How can a small helical protein grip a surface where greasy leucines lie among charged arginines and lysines? It has to cover nonpolar patches without leaving nearby polar groups cut off from water or a partner. The target here is an LPS-assembly lipoprotein from Candidatus Puniceispirillum sp., and the binder has 91 residues. All structures are models, and every effect on binding is an estimate that no experiment has tested.

Target sequence: MLASCSGVSIGALDSRVEADISSVAVIDTGGRAGQLYNRELRRALYVKGEASPAYDLTSTISVSSSSTLSVRGVTSTFKKMTMTAVFTLKKQDDGEVLLSDRVTADATLGTVSSLFGQDQSEAHARDRMAKLLAQRIVQQLQLYFLKNLDA

Starting binder: NEEDEEDEEEEYEELLEKIQKEFMKIFMKAYLEYRKKNGGKVDEEEFAEAMIEELFEFVEMVVKKYGLDPKEVYEMLAEQLVEMLEFLFSN

Predicted starting complex, target first:
């Protein structure tokens, strides 16, 4: 595929956008969900290493859940989990807000064959949601820097 | 067993994430090439039409490469494309 498509370069990005992404400093969000999210953000931002910071990314993470009763008379619980990140990107040198937005990820957990496996399913769901939020935020940051290449 | 099914689903989700990341790179490259070709100006409708062609080509390639369901891949990437275009051209 790559050898036959000489006009297409997978993974090629403007080095300026890549440099900007590497210069985003993650301001830690507290709590268990925040720690997972912070790790995934750093993993997604610093693929090529961390550069001298020029921007601050701050976030607030919230996790909520709700339950649904079974309709067949056997007690079973479906759980919907939602993770939301509200984030802000600022210039370090003057504090100018460059981008502020909200991203949300959902997961639905049904009754599994092992009730003791429910806690592990919730942990996996939380991990997956944190990865998804991090990916979407990095995508938005990439688009922001792309849009502002002349700024 | 259930553990094997969860591992297979995780691998599938990771593949879809990889595909979405690859499409994002194609999107950014196409934007930069269009911008350069047009003196720094990017017409939203014209760029969106070009990206629809890129979308079909990319879907065909990954479906063949990974043996995926064409409808599922198209729907996922089309939604992604709409989100990226809205971000790029909105205030």
């Amino acid at each position: 595929m790559l050898a036959s498509c000489s006009g297409v370069s997978i993974g090629a990005l403007d080095s300026r956008v890549e440099a900007d992404i590497s210069s985003v400093a993650v301001i830690d969000t507290g709590g268990r969900a925040g720690q997972l999210y912070n790790r995934e953000l750093r993993r997604a931002l610093y693929v090529k290493g961390e550069a001298s910071p020029a921007y601050d990314l701050t976030s607030t993470i919230s996790v909520s859940s709700s339950s649904t009763l079974s309709v067949r008379g056997v007690t079973s619980t479906f759980k919907k989990m939602t993770m939301t990140a509200v984030f802000t990107l600022k210039k370090q040198d003057d504090g100018e807000v460059l981008l502020s937005d909200r991203v949300t990820a959902d997961a639905t957990l049904g009754t599994v064959s092992s009730l003791f496996g429910q806690d592990q399913s919730e942990a996996h769901a939380r991990d997956r949601m944190a990865k998804l939020l991090a990916q979407r935020i990095v995508q938005q940051l990439q688009l922001y820097f792309l849009k502002n290449l002349d700024a | 067993n259930e553990e094997d099914e969860e591992d297979e689903e995780e691998e599938y989700e990771e593949l879809l994430e990889k595909i979405q990341k690859e499409f994002m790179k194609i999107f950014m490259k196409a934007y930069l090439e269009y911008r350069k070709k047009n003196g720094g100006k990017v017409d939203e409708e014209e760029f969106a039409e070009a990206m629809i062609e890129e979308l079909f080509e990319f879907v065909e390639m990954v479906v063949k490469k990974y043996g995926l369901d064409p409808k599922e891949v198209y729907e996922m990437l089309a939604e992604q494309l709409v989100e990226m275009l809205e971000f790029l051209f909105s205030n």

Each candidate carries replacements in the template, the best binder so far.

## Positions 6, 17 and 88

Binder E6 grazes target H124, E17 has no steady contact, and L88 rests against target K147. Is E6L/E17Q/L88M predicted to be a stronger binder? Yes, stronger, and it becomes the template.

L6 has no steady partner, Q17 meets target L132 and Q135, and M88 spans target L143, L146 and K147. Broader packing may explain the gain, but no single replacement can take the credit.

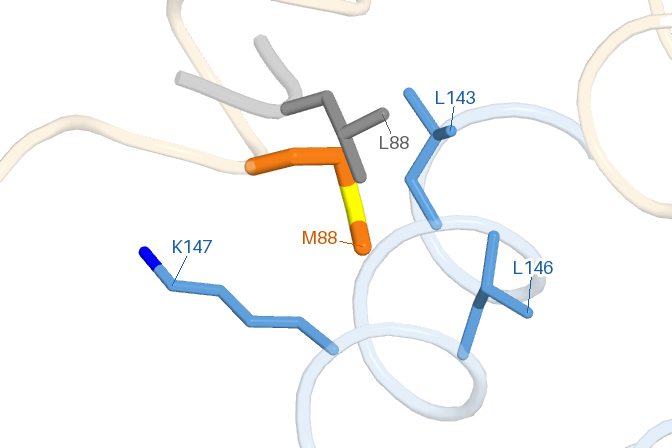
L88M beside target L143, L146 and K147, with the old side chain gray, the new one orange and target residues blue. Dashes in these pictures mark polar contacts in a single prediction; only those that persist from model to model count as bonds in the text.

## Positions 27, 54 and 90

Binder F27 lies against target L143 and L146, E54 brushes target L2, and the backbone of S90 hydrogen-bonds to target K147. Should we expect F27N/E54A/S90N to boost binding? No, expect a steep decline.

The model cannot place this candidate with confidence. Putting a small polar amide against leucines is a plausible cause, though the other replacements may contribute.

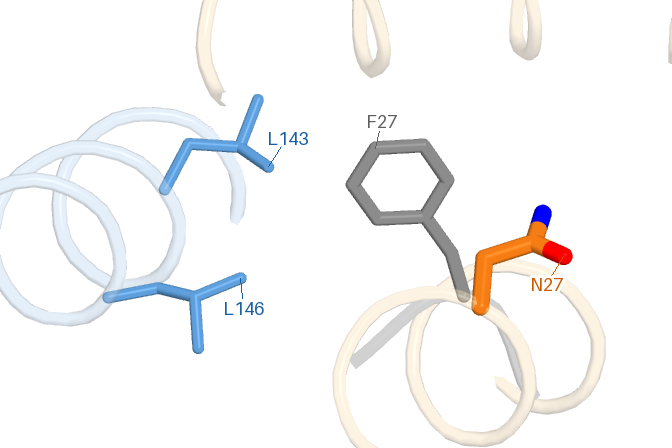
F27N with target L143 and L146.

## Position 29

Binder K29 touches target L13. Does K29Q outperform the template in predicted binding? No, they perform alike, and the template stays.

Q29 keeps no steady contact, which suggests that the lysine's contact contributes little.

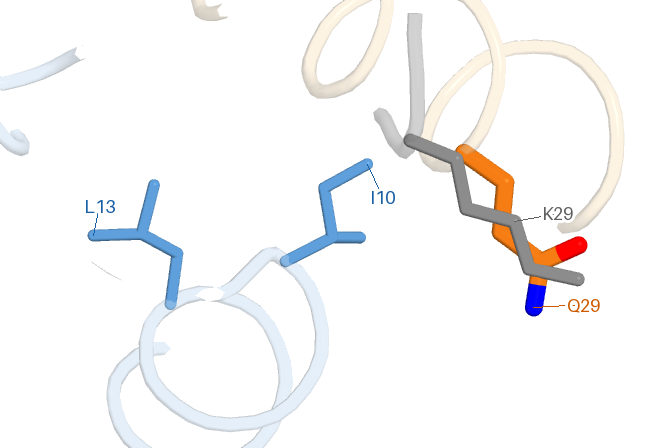
K29Q near target I10 and L13.

## Position 21

Binder K21, in the first helix, only skims target Q135. Is K21L predicted to be worse at binding? No, it is better, and it becomes the template.

The binder shifts, and L21 settles against target L132, Q135, R136 and Q139, with a backbone hydrogen bond to Q139. Binder E13 trades its salt bridge with target R128 for a hydrogen bond to the backbone of target T108. Leucine probably suits the nonpolar stretches of its new neighbors, and it removes a positive charge near an arginine.

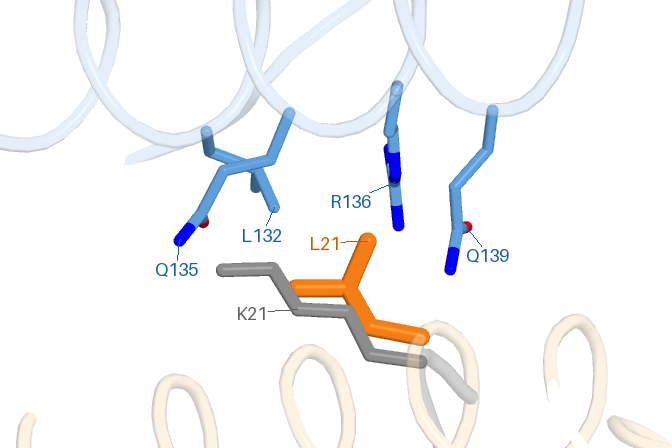
K21L among target L132, Q135, R136 and Q139.

## Position 13

Binder E13 contacts target A107 and hydrogen-bonds to T108 and its backbone. Is E13D a stronger binder in the model? No, it binds about as well.

The shorter aspartate keeps one hydrogen bond to target T108, which may be all this position needs.

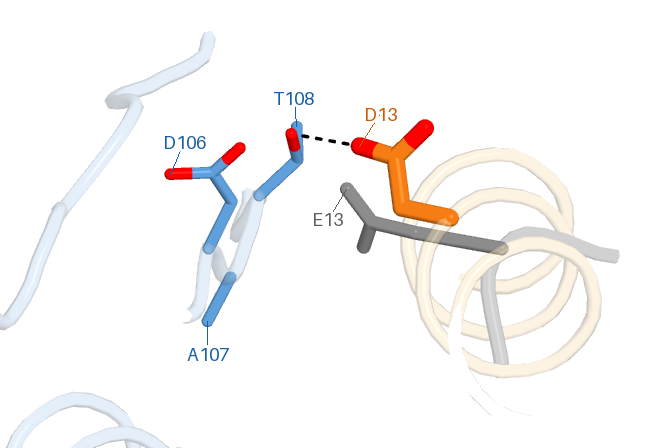
E13D beside target D106, A107 and T108.

## Position 15

Binder L15 has no steady contact with the target. Should we expect a boost from L15Y? No, expect no change.

Y15 finds no partner either, so its larger ring presumably adds nothing to the interface.

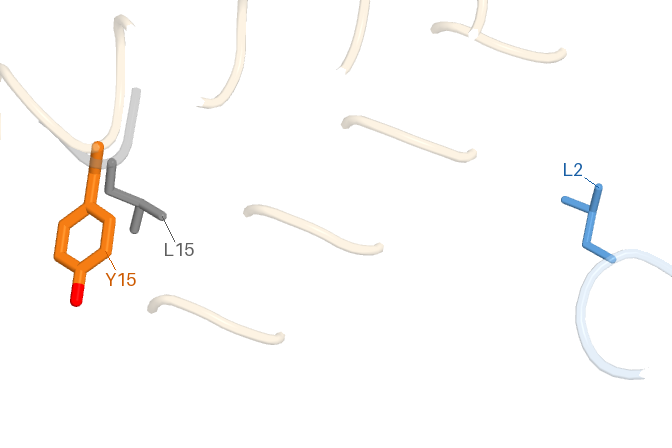
L15Y with target L2.

## Alanine at 21

Binder L21 nestles among target L132, Q135, R136 and Q139. Is L21A predicted to outperform the template? No, it underperforms.

A21 scarcely reaches target Q135 and Q139. The binder shifts, and its E13 leaves the backbone of target T108 to pair with R128 again. Alanine is nonpolar but probably too small to fill the site.

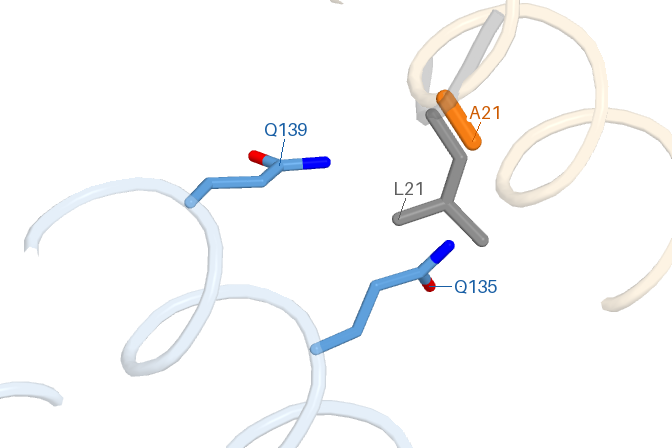
L21A near target Q135 and Q139.

## Position 65

Binder K65, in the second helix, leans on target M1. Is K65L worse at binding in the model? No, it is equivalent, and the template stays.

L65 has no steady partner, so this contact with the tip of the target chain appears dispensable.

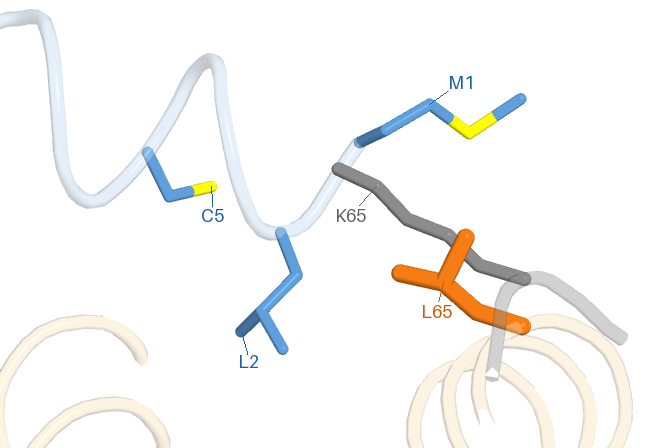
K65L near target M1, L2 and C5.

## Glutamine at 21

The template still has L21 against target L132, Q135, R136 and Q139. Does L21Q make a stronger predicted binder? No, a weaker one.

Q21 only brushes target Q135, and the binder again shifts. Glutamine has length, but its polar tip likely prefers water. Together with lysine and alanine, it suggests that this position needs both bulk and nonpolar character.

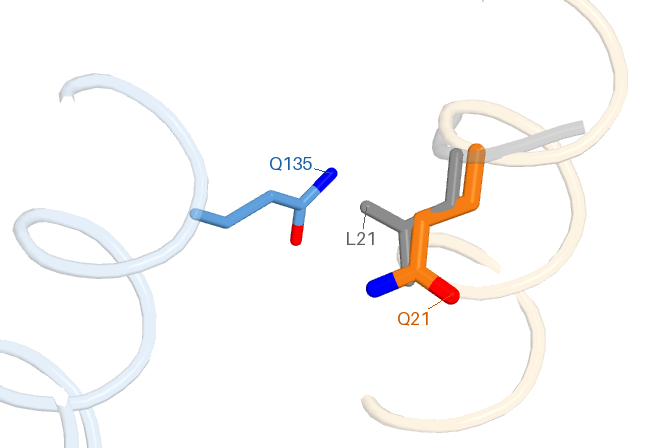
L21Q with target Q135.

## Position 88

Binder M88, in the third helix, lies against target L143 and K147. Should we expect M88V to boost binding? No, expect a decline.

V88 keeps target L143 but loses K147. Short, branched valine probably lacks the reach of methionine, and it is also less suited to a helix.

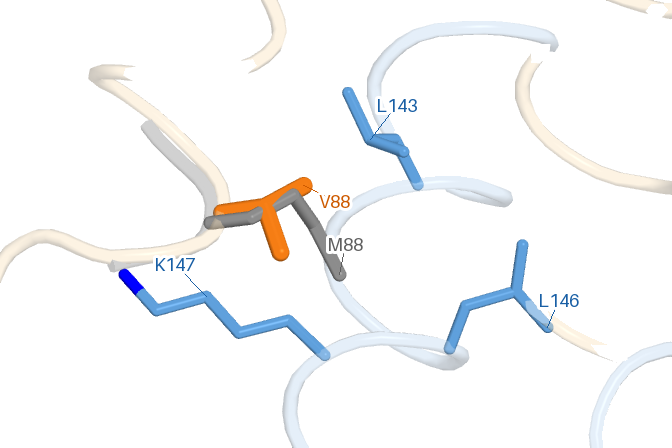
M88V beside target L143, L146 and K147.

## Glycine at 17

Binder Q17 rests on target L132. Does Q17G outperform the template in the model? No, they perform alike.

G17 hardly touches that leucine, while binder E10 gains a salt bridge to target R128. Either glutamine contributes little or the new pairing offsets its loss.

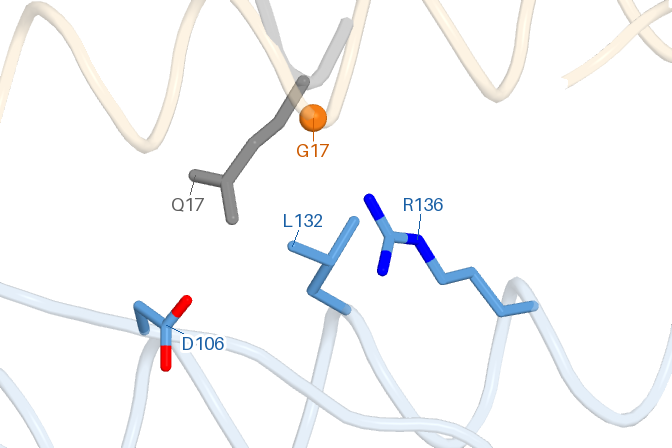
Q17G near target D106, L132 and R136.

## Position 25

Binder K25 grazes target Q139. Is K25R predicted to bind worse? No, it is equivalent, and the template stays.

R25 makes only glancing contact with target A12 and Q139. Exchanging one long, positive side chain for another seems to matter little at the edge of the interface.

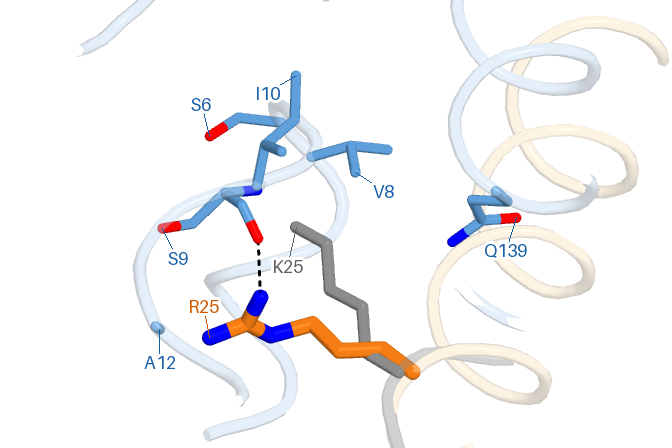
K25R near target A12 and Q139 and the stretch from S6 to I10.

## Methionine at 17

The template retains Q17 against target L132. Is Q17M a stronger predicted binder? No, it binds about as well.

The binder shifts and M17 meets target A105, L132, L133 and R136, but binder L21 loses target L132. The added packing may merely replace contact lost elsewhere.

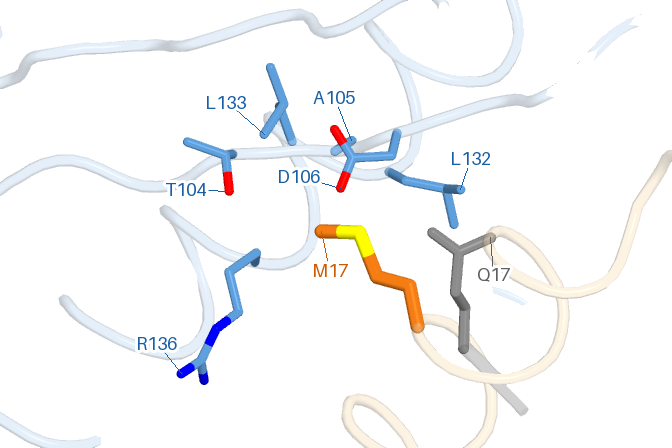
M17 from the Q17M replacement among target A105, L132, L133 and R136.

## Aspartate at 17

Once more, binder Q17 starts against target L132. Should we expect Q17D to boost binding? Yes, a boost is likely, and this candidate becomes the template.

D17 keeps target L132 and forms salt bridges to R128 and R136, while binder E10 and E14 also pair with R128. A well-placed negative charge plausibly supplies what glutamine, glycine and methionine cannot. The original E17 had no steady contact, though in a different setting, so geometry probably matters along with charge.

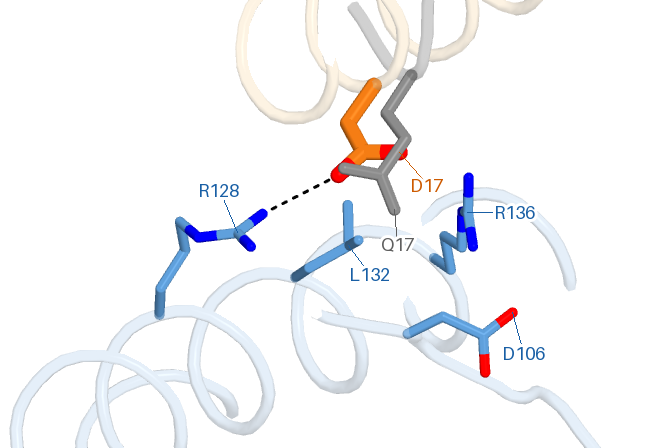
Q17D with target D106, R128, L132 and R136.

## Position 35

Binder R35 touches target L149 and forms a salt bridge with D150, but it also lies near the target's positive R16. Is R35Y predicted to outperform the template? No, it underperforms by a wide margin.

Y35 keeps target L149 and hydrogen-bonds to D150, while distant binder residues E13 and L21 lose contacts. The salt bridge appears to be worth more than any relief from repulsion.

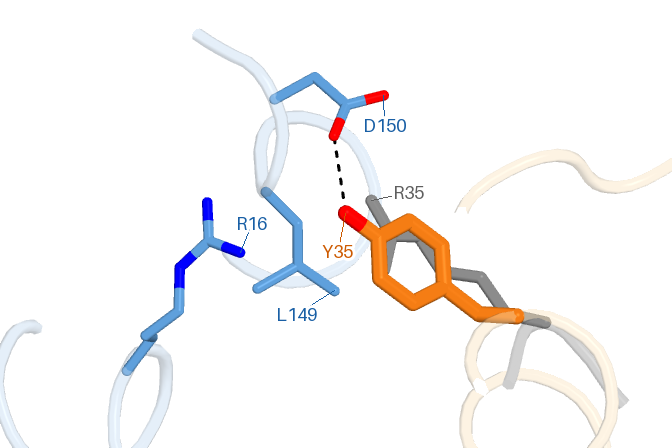
R35Y beside target R16, L149 and D150.

## Positions 28, 87 and 88

Binder M28 contacts target L13, Q142, L143 and L146. Binder F87 lies against target L99, L143 and Y144, and M88 against target L143, L146 and K147. Is M28Y/F87Y/M88D expected to bind worse? Yes, much worse.

No reliable bound arrangement emerges. Two hydroxyls and a charge probably fit poorly on this leucine-rich patch, although their separate effects are unknown.

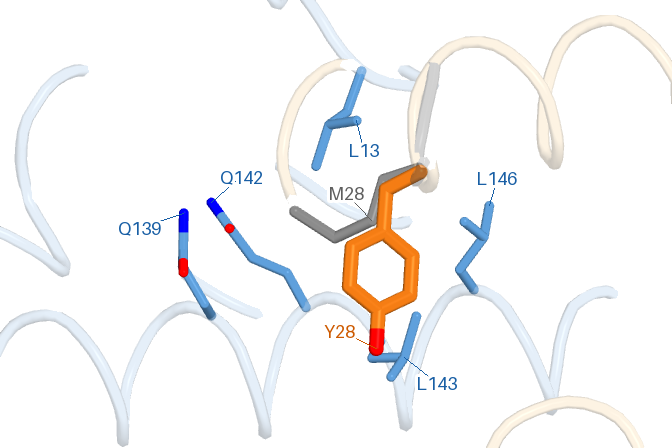
M28Y with target L13, Q139, Q142, L143 and L146.

## Position 9

Binder E9 touches target T108. Is E9M a stronger binder in the model? No, it binds about as well, and the template stays.

M9 keeps target T108 and adds F78. The contacts do not explain why this brings no gain.

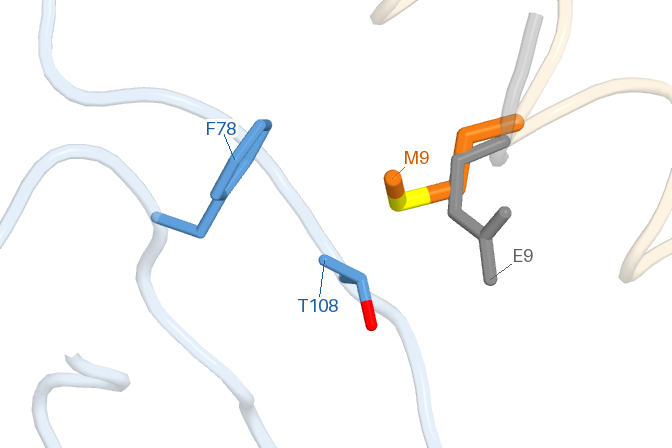
E9M beside target F78 and T108.

## What this target wants

The best design carries E6L/E17D/K21L/L88M relative to the start. It has a confidently modeled interface and is predicted to bind far better.

Final binder: NEEDELDEEEEYEELLDKIQLEFMKIFMKAYLEYRKKNGGKVDEEEFAEAMIEELFEFVEMVVKKYGLDPKEVYEMLAEQLVEMLEFMFSN

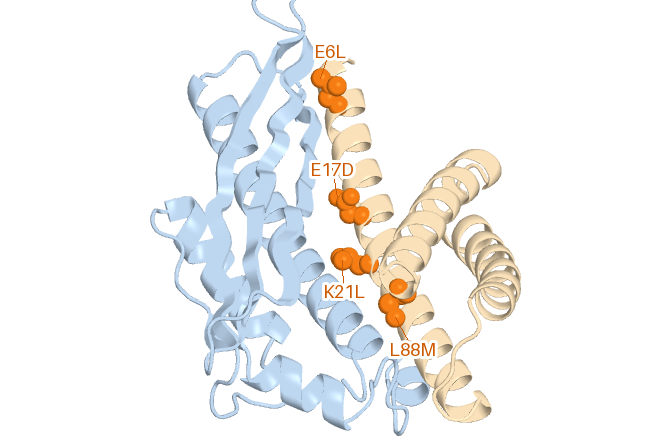
The final complex, with the target pale blue, the binder pale orange and side chains that differ from the start as orange spheres.

The predictions favor a nonpolar core over target L143 and L146, supplied by binder M24, F27, M28, Y31, L32, F87 and M88. Position 88 does better with long, flexible methionine than with valine. Further along the target helix, position 21 favors a bulky nonpolar side chain against target L132 and Q135.

Complementary charges flank this core. Binder D17 bridges target R128 and R136, supported by binder E10 and E14, and at the other end binder R35 pairs with target D150. An acidic residue at binder position 13 hydrogen-bonds to target T108.

The predictions argue against small or polar residues at 21, against giving up the salt bridge at 35, and, less directly, against adding polar groups to the core. The replacements tried at 9, 15, 25, 29 and 65 make little difference, and extra contacts alone do not guarantee better predicted binding.